Designing a minibinder for a cyclophilin-like domain

How does a small helical protein grip a surface where aromatic rings lie among charged side chains and polar loops? Covering the rings sheds water favorably, but any polar group buried along the way needs a new partner. That is the problem posed by this site on a cyclophilin-like domain-containing protein from Uliginosibacterium.

Target sequence: MKIRLLIHGQVIPATLYDNSSARDFYTMLPLTLALEDYAATEKIGYPPRKLDTTAAPEGHAPAVGDITYYAPWGNLALFHKGFRYSSGLVSLGKIESGVELLRLSGKVAVVVERVE

Starting binder, 84 residues: GLLDNARDAYRWFVRLYRKVRRDPDADAANMLEDLDRFLVPLRERLYPEVLAEGTPADVRAFERLWRRFQRLRAAVEAEVRRRQ

Modelled complex:
């Protein structure tokens, strides 16, 4: 499933995987999210509702560009640096290019939309 | 309300603890790190919001939930030591 992120007037192409949590996320698009820094590894934002994670694997080891959902707290996490395996991380998809825009310090608004 | 996500998270971590405890190959130390990483924003971001926006009942509920998390953390930490 093709999507794009719009950040600071830039288009960031991404792909959602074919899994139930990613499909659930896809159904709520378009979204405007306020992303903020969390640790030195990721930007986080809060979708308007929790995703269905009942079929998700227990955890994930995120890589640069991963689009994930943290089930315990109910936030999206967009990784711009790798991190160790974390229980509760659900892999939704991957940024294809432009991940460096997530490394800019501070809060940023992002529009997430389908590419059809 | 203000505490719904935190209560859901507590139940989620209890389920994880049960899985870790049943499986001697599960990484209890990794669970402890996951829990500690979660508890920082719970105390530093949610608790001030509860104090500012919540009722006295919400504050008491947060404090009870925090104690539950601390007991869970202690149980996970004990499991880490037992496996070493």
């Amino acid at each position: 499933m093709k999507i794009r992120l719009l950040i600071h007037g830039q288009v960031i192409p991404a792909t959602l995987y074919d899994n139930s949590s990613a499909r659930d996320f896809y159904t709520m698009l378009p979204l405007t999210l306020a992303l903020e820094d969390y640790a030195a590894t990721e930007k986080i934002g809060y979708p308007p509702r929790k995703l269905d994670t009942t079929a998700a694997p227990e955890g994930h080891a995120p890589a640069v560009g991963d689009i994930t959902y943290y089930a315990p707290w109910g936030n999206l996490a967009l990784f711009h640096k790798g991190f160790r395996y974390s229980s509760g991380l659900v892999s939704l998809g991957k940024i294809e290019s432009g991940v460096e825009l997530l490394r800019l310090s501070g809060k940023v608004a992002v529009v997430v939309e389908r590419v059809e | 309300g203000l505490l719904d996500n935190a209560r859901d998270a507590y139940r989620w971590f209890v389920r994880l603890y049960r899985k870790v405890r049943r499986d001697p190959d599960a990484d209890a130390a990794n669970m402890l790190e996951d829990l500690d990483r979660f508890l920082v924003p719970l105390r530093e971001r949610l608790y001030p919001e509860v104090l500012a926006e919540g009722t006295p009942a919400d504050v008491r509920a947060f404090e009870r939930l925090w104690r539950r998390f601390q007991r869970l953390r202690a149980a996970v930490e004990a499991e880490v030591r037992r496996r070493q």

All structures and outcomes here are computed predictions, not measurements.

The binder presents two helices. On the first, A9, W12 and F13 gather around target P72, while D8 pairs with target K50. On the second, F38 and L42 lie against target W73, and N30, E33 and D34 engage target R84. Each candidate is built on the running best, initially this design, and compared with it.

Problem. N5R would impair recognition of the target. True?

Solution. Not true; predicted recognition improves. Asparagine at this first-helix position only grazes the target. Arginine lies against target Y46 and W73 and hydrogen-bonds to the backbone of target W73 and G74. Its length probably lets it cover rings while reaching carbonyl oxygens. N5R is carried forward.

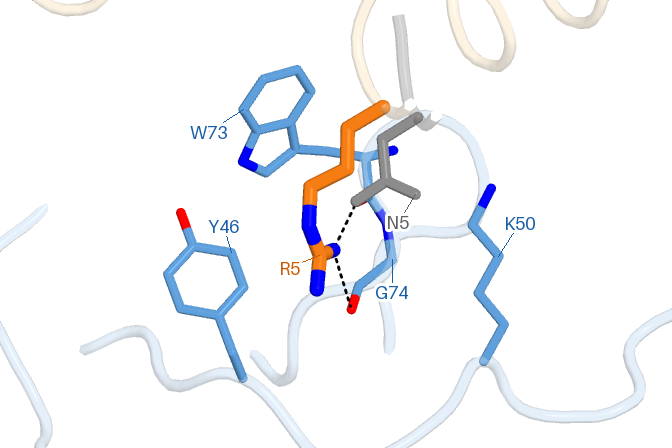
N5R beside target Y46, K50, W73 and G74, with the old side chain gray, the new one orange and target residues blue. Only one of the repeated predictions is pictured each time, with dashes for its possible hydrogen bonds; only those that persist from model to model count as bonds in the text.

Problem. What is the effect of E49R on binding?

Solution. Neutral, by prediction. Neither glutamate nor arginine at this second-helix position keeps contact with the target, which may be why reversing the charge matters so little. The running best stands.

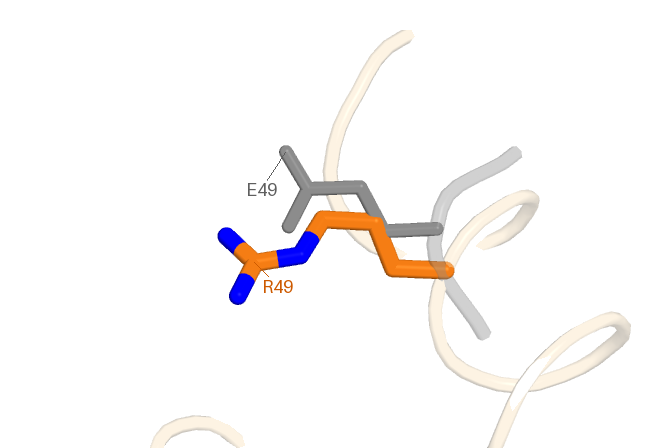
E49R, with no target residue close enough to draw.

Problem. Can you work out how W12I affects recognition?

Solution. Predicted recognition suffers badly. The first-helix tryptophan spans target P72, S87 and G88, whereas the isoleucine variant cannot be placed reliably. A small branched side chain plausibly cannot bridge these loops as a broad ring does. W12 stays.

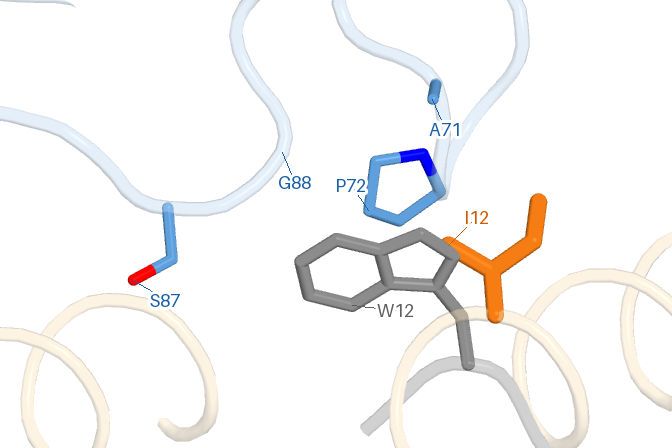
W12I with target A71, P72, S87 and G88.

Problem. Briefly: A9R and binding?

Solution. It greatly impairs predicted binding. The alanine's methyl group rests on target P72, and with arginine no dependable arrangement emerges. There may simply be no room for a long side chain, and A9 stays.

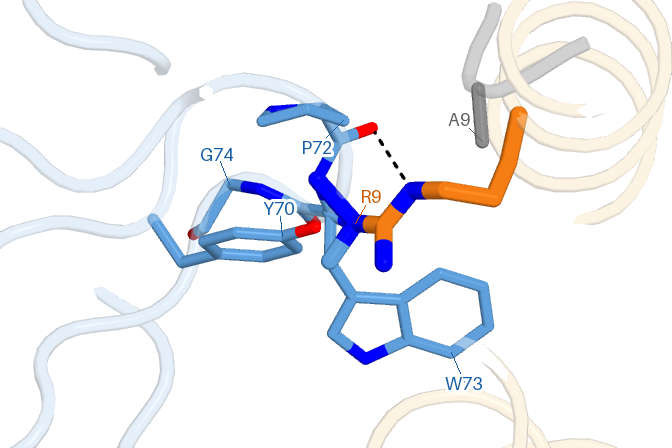
A9R with target Y70, P72, W73 and G74.

Problem. Would the A9H variant bind less well than the running best?

Solution. Yes, it is expected to bind far less well. Again the small contact with target P72 gives way to an uncertain placement. Histidine and arginine differ in shape and usual charge, so their shared bulk is the likelier cause. Alanine is retained.

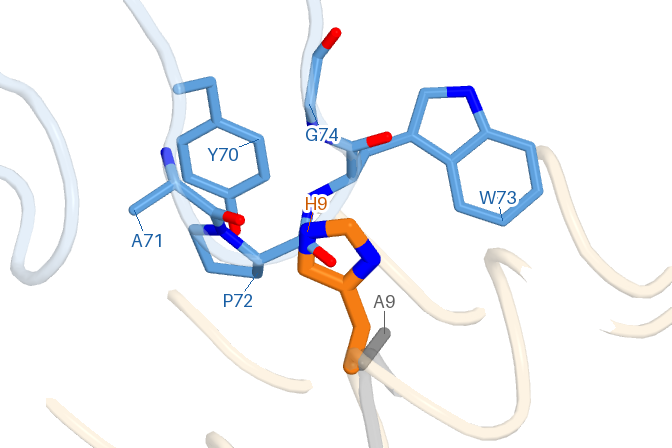
A9H laid onto the earlier design's pose, with target Y70, A71, P72, W73 and G74.

Problem. W12Y would impair recognition. True?

Solution. True, modelled recognition is impaired. Tyrosine still touches target P72 and G88, and it hydrogen-bonds to target S87 and the G88 backbone. However, binder F13 leaves target P72, binder L16 leaves target E58, and binder D34 loses a hydrogen bond to target S87. An aromatic ring seems to preserve more of the fit than isoleucine does, but the larger tryptophan does best and stays.

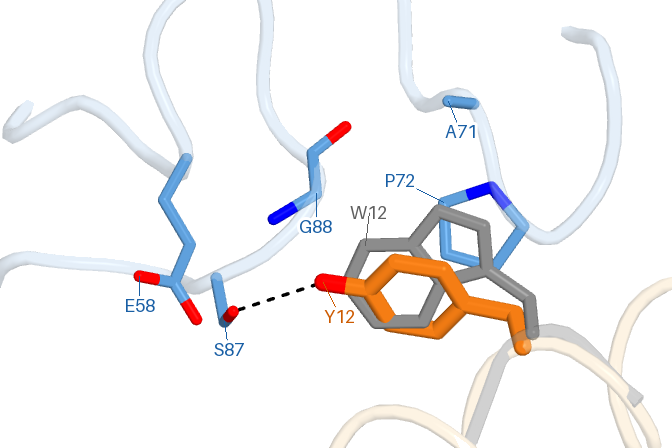
W12Y with target E58, A71, P72, S87 and G88.

Problem. What does L16D/E33M do to binding?

Solution. Negative, as computed. First-helix leucine touches target E58 and S87, while aspartate only brushes the serine. Second-helix methionine keeps glutamate's contact with target R84 but cannot form its salt bridge. Lost packing, an acid near target E58 or the missing charge pair could each contribute. Neither replacement is kept.

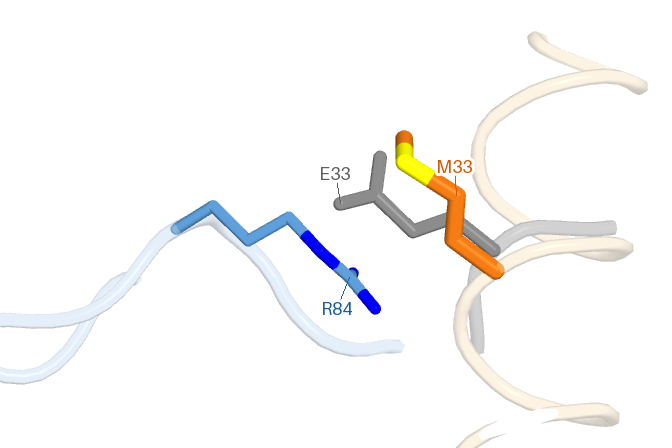
E33M with target R84.

Problem. How might F38Q change recognition of the target?

Solution. Predicted recognition improves. Phenylalanine on the second helix leans on target W73; glutamine hydrogen-bonds to target Y70 and W73. Binder A6 and A9 also settle against that tryptophan, and A9 gains a backbone hydrogen bond with target P72. Tyrosine and tryptophan have polar edges, which a slimmer amide may satisfy while letting the first helix approach. F38Q joins the running best.

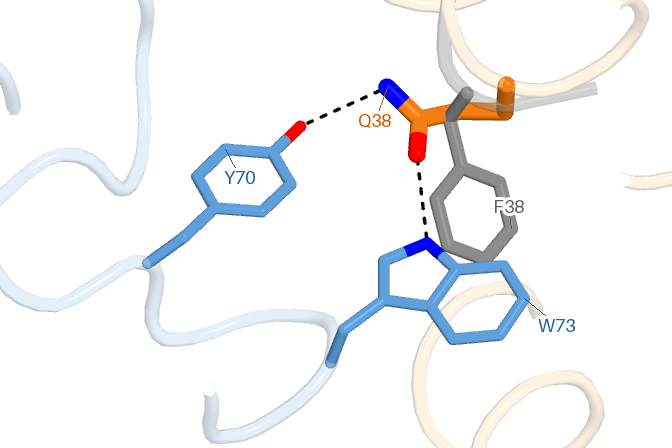
F38Q with target Y70 and W73.

Problem. Briefly: Y17F/E49R and binding?

Solution. No appreciable effect is predicted. Position 17 on the first helix and position 49 on the second make no lasting target contact before or after. Neither replacement is adopted.

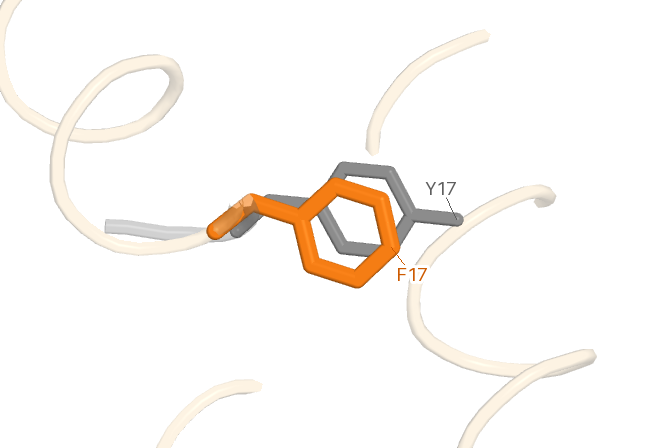
Y17F, with no target residue near enough to show.

Problem. Would W12I/N30E bind less well than the running best?

Solution. Yes, far less well in the prediction. Before, W12 covers target P72, S87 and G88, and N30 hydrogen-bonds to target R84; afterward, the binder has no trustworthy placement. W12I was very damaging alone and could account for this, so we learn little about N30E. Both are dropped.

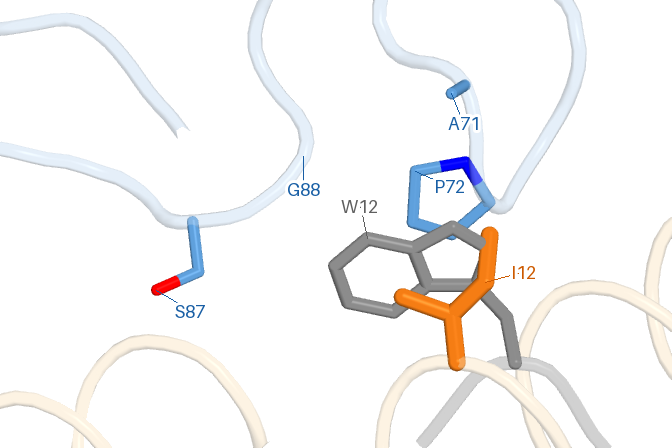
W12I from the paired replacement, with target A71, P72, S87 and G88.

Problem. Y17F alone would impair recognition. True?

Solution. Not true; predicted recognition stays steady. Neither ring holds on to the target, so the hydroxyl appears dispensable to the interface. The running best is unchanged.

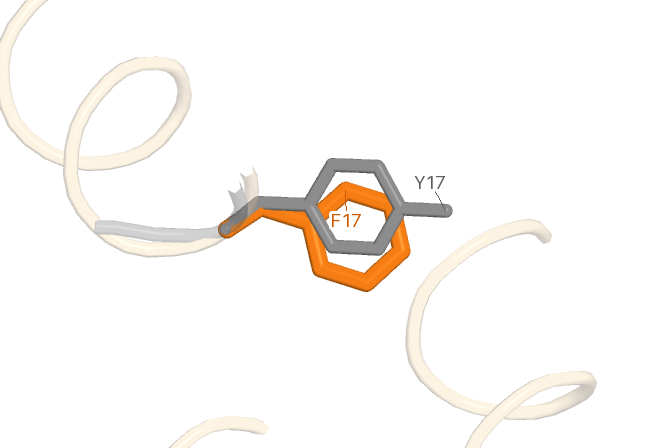
Y17F alone, with no target residue within drawing range.

Problem. What is the effect of E33A/P41F on binding?

Solution. Positive, and the predicted gain is large. On the second helix, proline touches target Y38, whereas phenylalanine reaches both target Y38 and W73. Alanine gives up glutamate's salt bridge and scarcely meets target R84. Added aromatic packing is a plausible explanation, and removing proline may steady the helix, but neither replacement is tested alone. Both are carried forward.

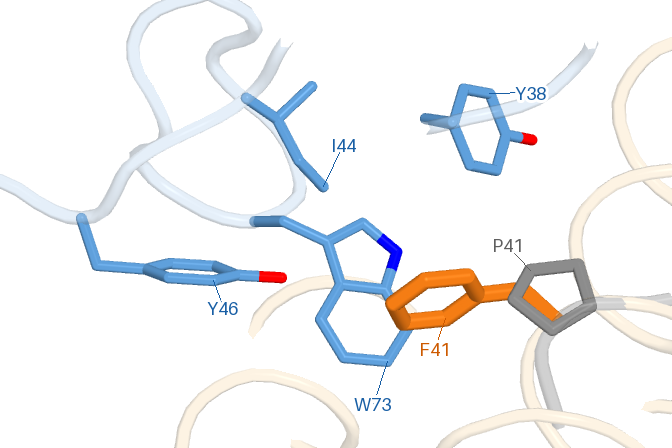
P41F with target Y38, I44, Y46 and W73.

Problem. Can you help explain what A6I/L42K does to recognition?

Solution. Modelled recognition suffers severely. Binder A6 and L42 meet target W73 from different helices. Isoleucine keeps that contact, but lysine does not, and binder R5 loses its bond to the backbone of target P47. Crowding at 6, lost hydrophobic cover at 42, or both may be responsible. The pair is discarded.

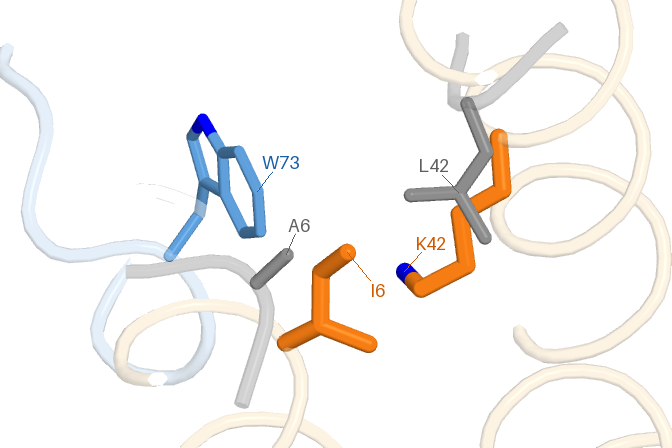
A6I/L42K with target W73.

Problem. Briefly: R5L/Q38I and binding?

Solution. It sharply impairs predicted binding. Leucine still touches target Y46 but lacks arginine's bonds to the backbone of target P47, W73 and G74. Isoleucine only skims target Y70 and W73, where glutamine made hydrogen bonds. This aromatic patch seems to need polar partners, though we cannot divide the blame. R5 and Q38 stay.

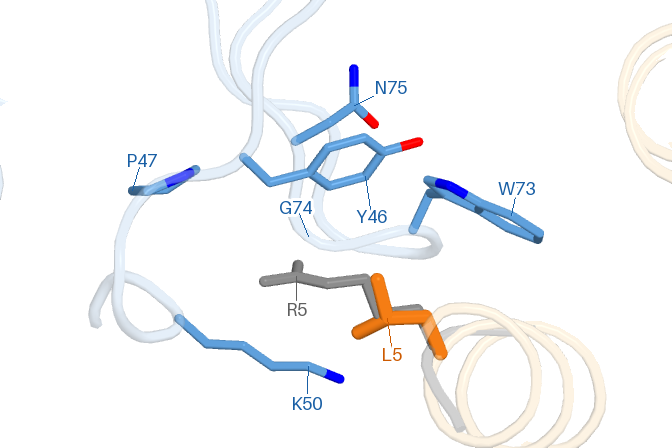
R5L with target Y46, P47, K50, W73, G74 and N75.

Problem. Would A6R bind less well than the running best?

Solution. Yes, predicted binding is much weaker. Both alanine and arginine touch target W73, so that contact alone does not explain it. Farther along the first helix, L16 shifts from target S87 to E58, suggesting that extra bulk displaces the binder. A6 stays.

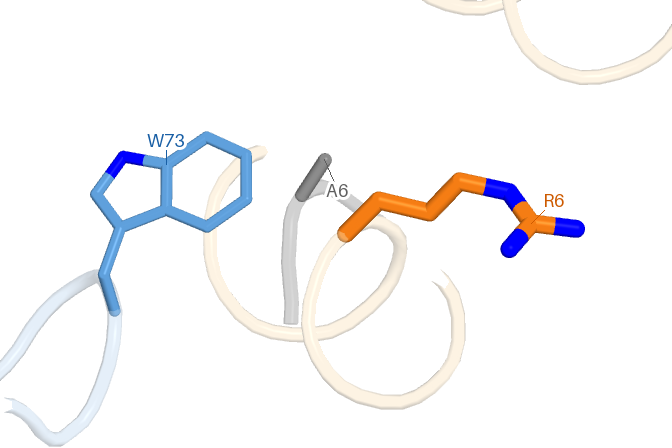
A6R with target W73.

Problem. D34N would impair recognition. True?

Solution. True, computed recognition is impaired. The second-helix aspartate forms a salt bridge with target R84; asparagine instead touches and hydrogen-bonds to target S86. Since the two are nearly the same size, the lost charge is the likely cause. D34 stays.

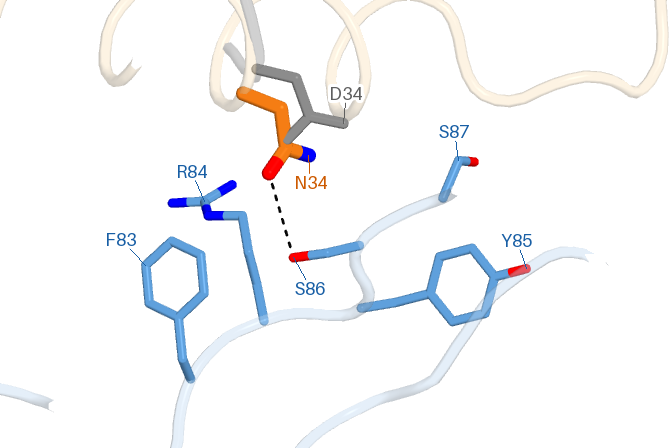
D34N with target F83, R84, Y85, S86 and S87.

The overall best carries N5R/E33A/F38Q/P41F. It is predicted to bind far better than the start, and its interface is modelled with confidence.

Final sequence: GLLDRARDAYRWFVRLYRKVRRDPDADAANMLADLDRQLVFLRERLYPEVLAEGTPADVRAFERLWRRFQRLRAAVEAEVRRRQ

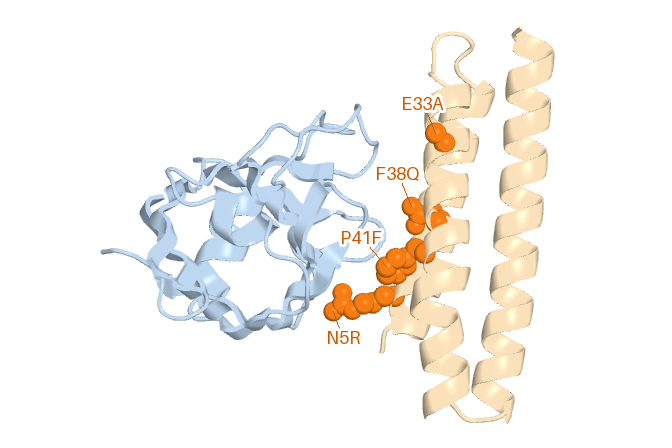
The whole final complex, with the target pale blue, the binder pale orange and side chains that differ from the start as orange spheres.

So what does this target want? The predictions favor a binder that closely surrounds target P72 and W73. On the first helix, that means arginine at 5 to reach the target backbone, small alanines at 6 and 9, and broad tryptophan at 12. On the second, it means aspartate at 34 for target R84 and glutamine at 38 for the polar edges of target Y70 and W73. Phenylalanine at 41 with alanine at 33, and leucines at 16 and 42, are also favored, though that evidence comes from paired replacements.

The predictions disfavor bulk at binder positions 6 and 9, a smaller side chain at 12, a neutral amide at 34, and trading the hydrogen-bonding side chains at 5 and 38 together for hydrocarbons. The replacements tried at 17 and 49, away from the interface, make little difference.